Side-chain replacements in a nanobody against an actinomycete ankyrin repeat protein

The starting design was a nanobody (VHH) modelled with all three CDRs against the helices and loops of an ankyrin repeat domain-containing protein from Actinomycetes. All structures and binding effects described here were computed, not measured.

Target sequence: MTPAHLAVEMEDLPRLRELLDGGADIEEVDGELTLLQHAIDTEIDGHTQTGEPLHVDVTAYLLARGADPLASPLASGAGSALHMAQLRGHWLAVALIEAFVKRRG

Starting nanobody: ELQLVESGGGLVQAGGSLTVSCAASGSISGIIVLGWSRQAPGKERELVAGIYHFGSTRYADTVKGRFTISRDNAKNTLYLQMNSLKPEDTAMYYCAALTPENYRSVEFNYWGQGTQVTVSG

Here is the predicted structure of the unmutated complex.
Amino acid sequence: MTPAHLAVEMEDLPRLRELLDGGADIEEVDGELTLLQHAIDTEIDGHTQTGEPLHVDVTAYLLARGADPLASPLASGAGSALHMAQLRGHWLAVALIEAFVKRRG
Amino acid sequence: ELQLVESGGGLVQAGGSLTVSCAASGSISGIIVLGWSRQAPGKERELVAGIYHFGSTRYADTVKGRFTISRDNAKNTLYLQMNSLKPEDTAMYYCAALTPENYRSVEFNYWGQGTQVTVSG
């Protein structure tokens, strides 16, 4: 478990910013998830388990820092961050990623 | 004060299965990560599996596909189901927790006393 992945799990954007500014790898993998994939999991799990409103701020920040929503680094079939957002019903992350990818293309 | 008590260890033949349990009591709210570590004689302690607050799981490469971590929130109990056991899985298995005090260091700060798993043959 890395400090950046723990910051994502805790949705601690100030700490995540500190770590990324300090040179943490934006594509860092822990437990077969990139930071972006982990953010999508955390956001939707938090919403479904606690009933808190769905938010997308951790995902949005990682995209802004250059995370690749289409990368699929895991052979286990985890898929890309976009794929995970689609499967999990994280409609805010899907909308954001699709707009982000379309604008860059 | 958070307390962790392991049970379910024992002797099992190679290829067999075993489940170890960890009962959590005391100040259980705020736990960030629950996990299983193991230490074989003469070796460093190794994180085997962990489960995050929202249920995401992580495994060491040496146990992927053979071990499953799970928890029962109603009983405050963490489980490790171990299948296809090998002699090299022989170790003392410890339950561990990461709480907010150690958030920045990312070091487990609560440990059980351990339960011995011995794989023969």

Numbering runs sequentially along each chain, without an antibody scheme. The nanobody's CDR1 and CDR3 covered a hydrophobic patch formed by target M1, P3, L6 and M10. In CDR2, Y52 and R58 reached target D30, while F54 lay against the target helix carrying T42 and Q49. Framework K64 formed a salt bridge with target E32.

The first variant combined Y52F, H53D and R58K, and its predicted affinity was far lower than the start's. Y52 and R58 had both hydrogen bonded to target D30, and H53 had grazed target E9. No reliable pose emerged, so the cause was uncertain, although removing a hydroxyl and placing an acid near a glutamate were both plausible costs.

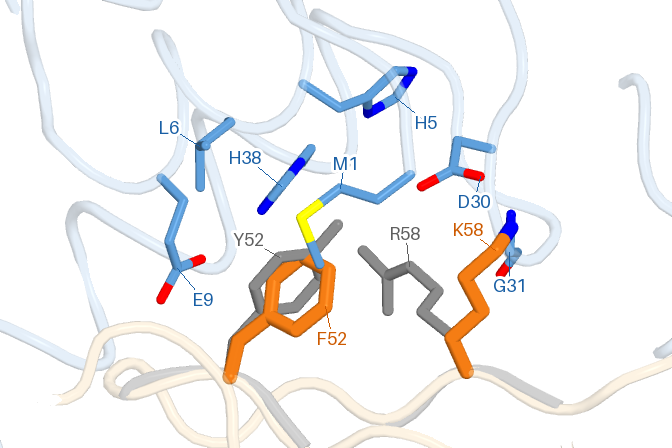
Y52F and R58K overlaid on the starting pose near target E9, D30 and G31, with old side chains gray, new ones orange and target residues blue. Throughout, dashed lines are the polar contacts of just the one model drawn; only those that persist from model to model count as bonds in the text.

Next came I32M, H53Y and F54N, which together underperformed badly in silico. I32 had rested on target M10, and F54 on target T42, D45, G46 and Q49. Asparagine offers little of a phenyl ring's packing surface, but the variant could not be placed with confidence, and no single replacement could be blamed.

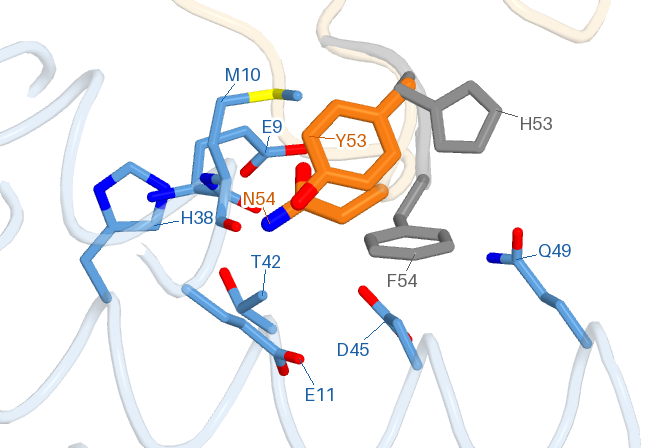
F54N and H53Y overlaid on the starting pose, with target E9, T42, D45 and Q49.

With Y52F alone, predicted affinity decreased. The tyrosine had packed against target M1, E9 and H38 while hydrogen bonding to target D30. Phenylalanine lacks only the hydroxyl, which suggested that this group mattered in these polar surroundings, though the new pose was too uncertain to show how.

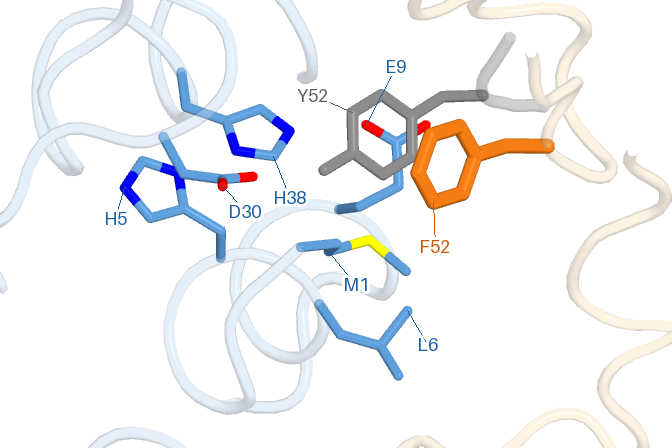
Y52F beside target M1, E9, D30 and H38.

I32V left predicted affinity about unchanged. The shorter valine still touched target M10. Elsewhere, binder L98 and F108 took over from Y52 on target M1, and binder R104 switched its salt bridge from target E18 to D12. The start remained the current lead.

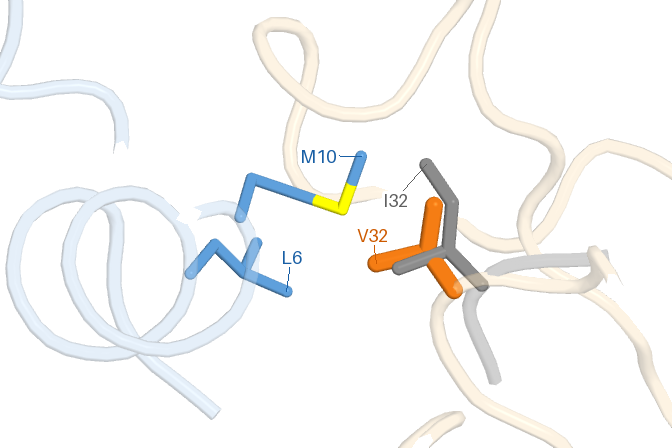
I32V beside target L6 and M10.

Under Y52S, the modelled interface deteriorated sharply. There was no dependable pose, but serine was probably too short either to reach target D30 or to fill the space against target E9 and H38. Its larger penalty relative to phenylalanine suggested that the ring contributed as well.

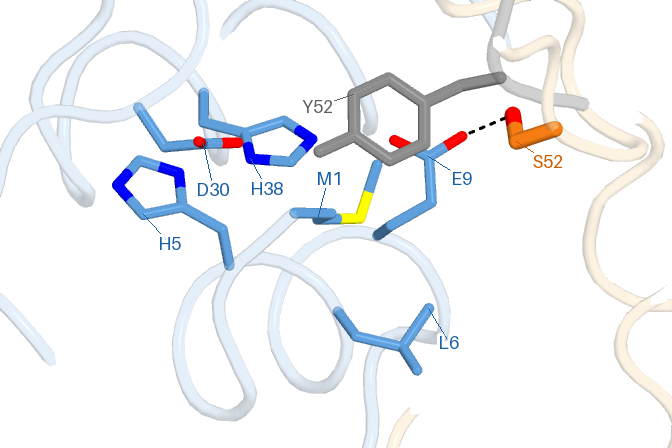
Y52S with target M1, E9, D30 and H38.

The combination of V33F, Y103R and V106I was expected to hurt greatly. Both valines had touched target M1, while Y103 had packed against target L6 and M10 and hydrogen bonded to target D12. Crowding at position 33 or a charge on the hydrophobic patch could have been responsible, but no trustworthy pose was available to check.

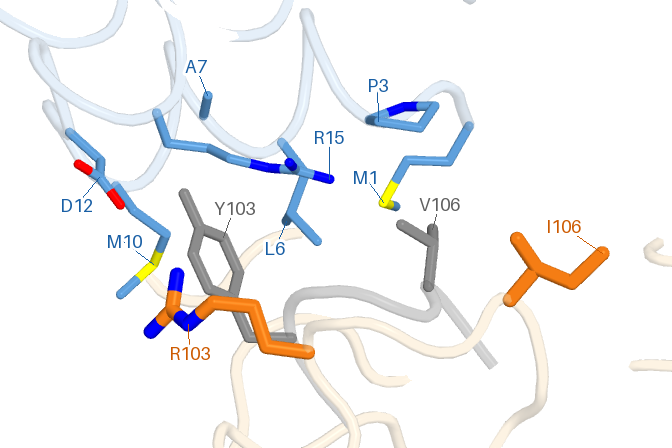
Y103R and V106I overlaid on the starting pose near target P3, L6, M10 and D12.

Predicted affinity was lower with F54L. The backbone hydrogen bonds to target E9 and Q49 survived, but the packing along target T42, D45, G46 and Q49 disappeared. Leucine apparently could not cover the helix as a flat ring did.

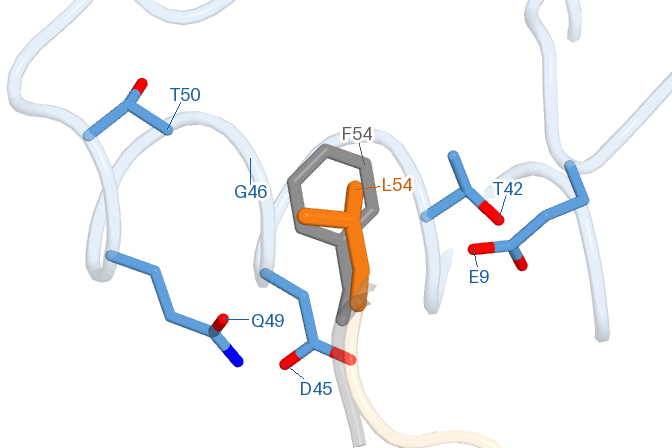
F54L facing target T42, D45, G46 and Q49.

A variant carrying H53R, R104K and V106I outperformed the start in silico. Where histidine had only brushed target E9, R53 packed against it, formed a salt bridge and hydrogen bonded to its backbone. K104 still touched target R15, losing both the arginine's close like-charge approach to it and the salt bridge to target E18. I106 kept target P3 and L6, while target M1 traded contacts with binder positions 52 and 106 for L98 and F108. The E9 pairing was an attractive explanation, but none of the replacements was tested alone. All three were carried forward in the current lead.

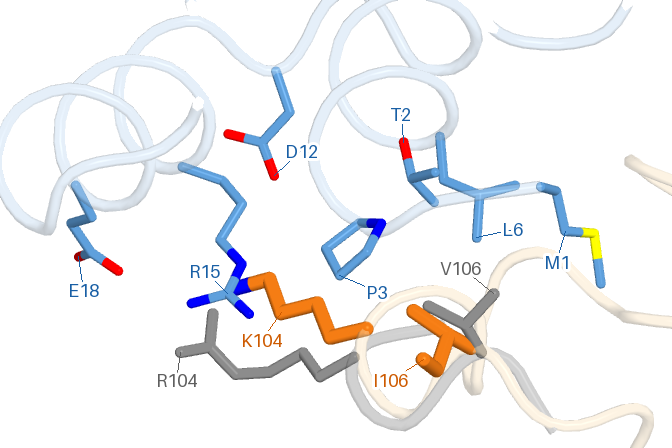
V106I and R104K near target P3, L6, R15 and E18.

I32V was then tried on this background, and predicted affinity increased. V32 retained target M10, and binder R53 now reached that methionine too. The smaller side chain may have made room for the arginine, which would explain why it had been neutral alongside H53. V32 joined the current lead.

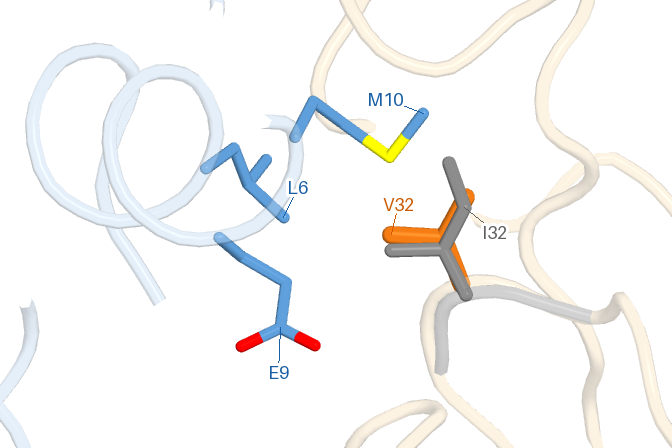
I32V with target L6, E9 and M10.

F54R made the modelled interface deteriorate severely. The ring had spanned target T42, D45, G46, Q49 and T50, whereas arginine touched only D45, without a salt bridge. Neighbouring binder R53 also lost a backbone hydrogen bond to target E9. A nearby acid was evidently no guarantee that a positive charge could substitute for packing.

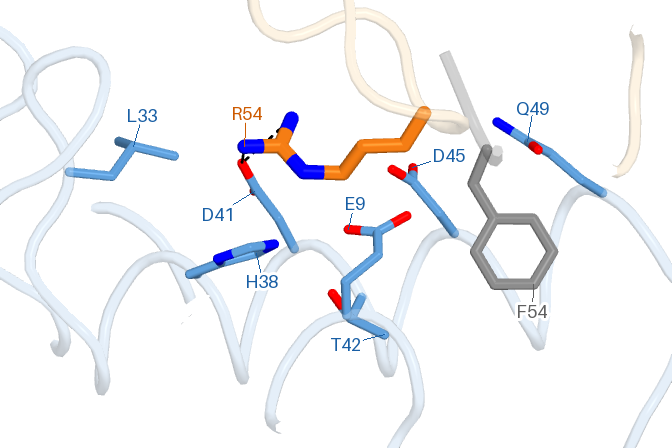
F54R near target D41, T42, D45 and Q49.

Together, R58F, K104N and I106L gave much lower predicted affinity than the current lead. F58 touched target M1 but gave up the arginine's salt bridge and hydrogen bond with target D30, along with its packing on target G31 and L33. Position 104 stayed marginal, and L106 kept target P3 and L6 while adding M1. Losing the hold on the D30 loop seemed the likeliest cause, although it was not isolated.

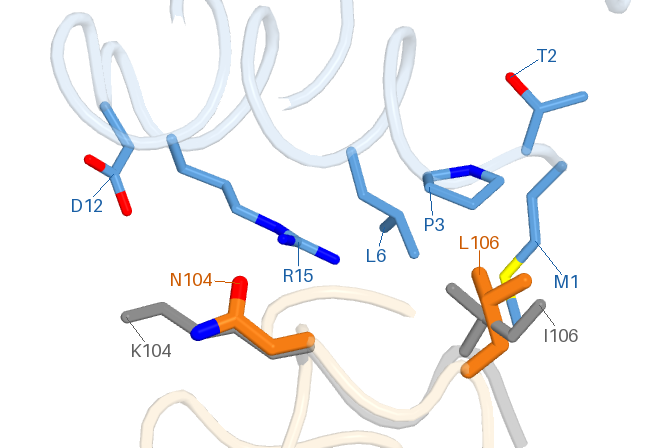
I106L and K104N beside target M1, P3, L6 and R15.

Repeated on the current lead, F54L underperformed by a wide margin in silico. Leucine packed against target T42 and G46 but no longer against D45, Q49 or T50. Binder R53 also lost its salt bridge to target E9 and its contact with target M10, suggesting that the ring helped position its neighbour.

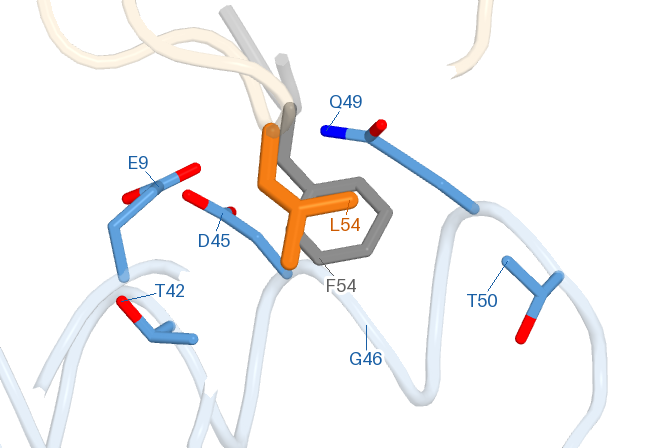
F54L with target E9, T42, G46 and T50.

For S56R, Y103A and F108I, predicted affinity decreased steeply. S56 had scarcely reached target D41, F108 had touched target M1, and Y103 had covered target L6, A7, M10 and D12. Alanine would remove most of that tyrosine's surface along with its hydroxyl, but with several changes and an unresolved pose, this remained a guess at the cause.

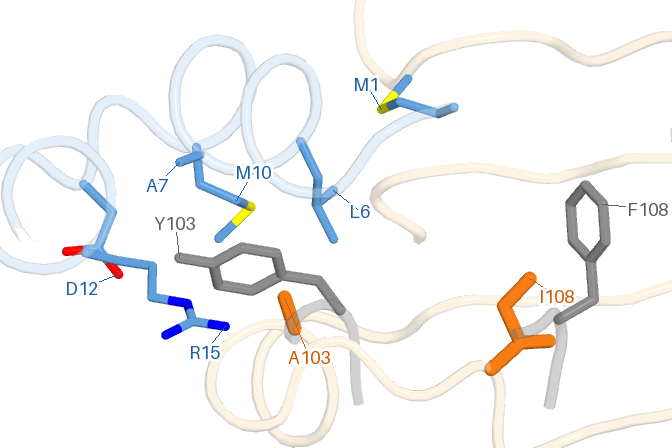
Y103A and F108I near target M1, L6, M10 and D12.

The modelled interface improved with S56H. In place of serine's glancing contact with target D41, histidine hydrogen bonded to the backbone of target G31 and packed against target L33. Its polar ring seemed to have the reach to do both. Target M1 meanwhile gained binder R58 and lost L98. H56 was kept in the current lead.

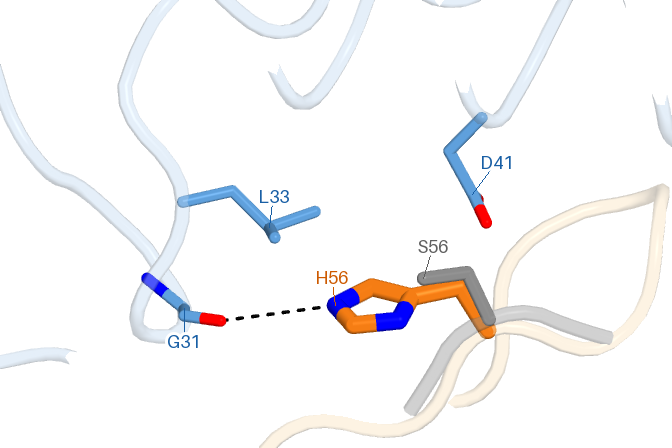
S56H beside target G31, L33 and D41.

Y52R was expected to hurt substantially. By then the tyrosine packed against target E9 and H38 without its earlier hydrogen bond to target D30. Arginine kept that packing and added salt bridges to target E9 and D41. However, binder V33 lost target M1, R53 lost target M10, and H56 lost its bond to target G31. Those disturbances may have outweighed the new charge pairs.

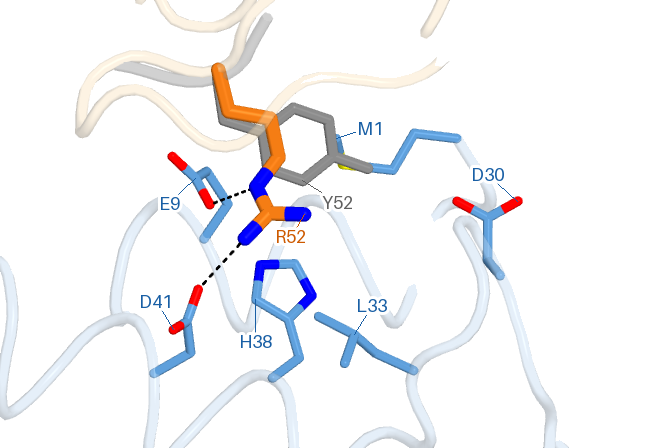
Y52R among target M1, E9, H38 and D41.

R58K on its own performed about level with the current lead in silico. Lysine preserved the salt bridge to target D30, and binder L98 picked up target M1 as position 58 released it. Positive charge therefore appeared to matter more here than arginine's particular shape. The replacement was not carried forward.

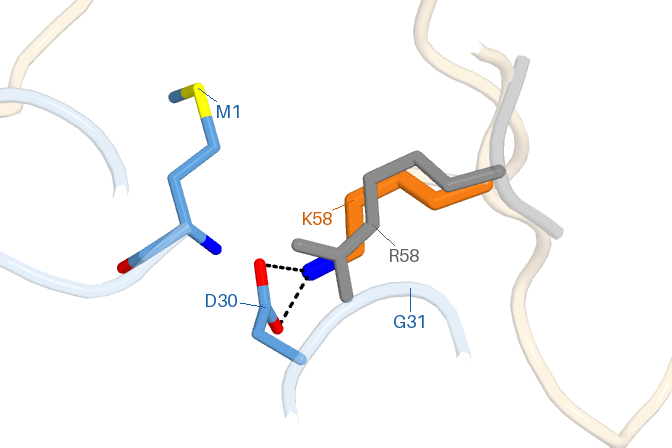
R58K near target M1, D30 and G31.

The best design overall carried I32V, H53R, S56H, R104K and V106I. Its predicted affinity was far higher than the start's, and its interface was modelled with confidence.

Final nanobody: ELQLVESGGGLVQAGGSLTVSCAASGSISGIVVLGWSRQAPGKERELVAGIYRFGHTRYADTVKGRFTISRDNAKNTLYLQMNSLKPEDTAMYYCAALTPENYKSIEFNYWGQGTQVTVSG

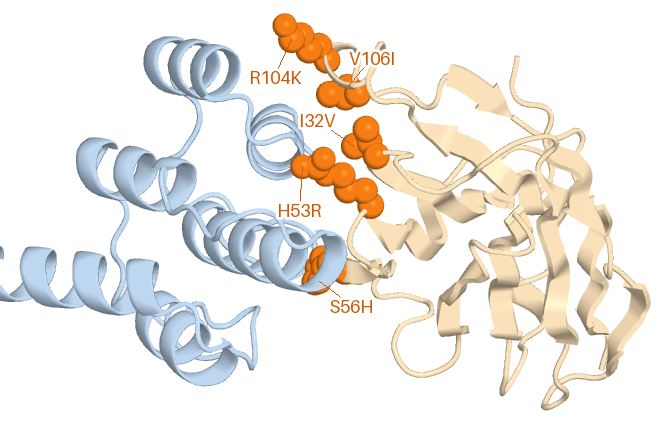
The whole final complex, with the target pale blue, the binder pale orange and the side chains that differ from the start as orange spheres.

Against this target, the predictions favored a binder built around the aromatics Y52, F54 and Y103. Y52 sat against target E9 and H38, F54 lay along the helix from target T42 to T50, and Y103 covered target L6 and M10 while bonding to D12, although Y103 was only ever replaced in combination. Around them, the preferred polar partners were R53 for target E9, H56 for target G31 and L33, and arginine or lysine at 58 for target D30, with the unvaried K64 pairing with target E32. Compact hydrophobic residues at binder positions 32, 33 and 106 suited the target's N-terminal patch. The predictions argued against shrinking the aromatics, removing the hydroxyl at 52, or putting arginine at 52 or 54, however inviting the nearby acids looked.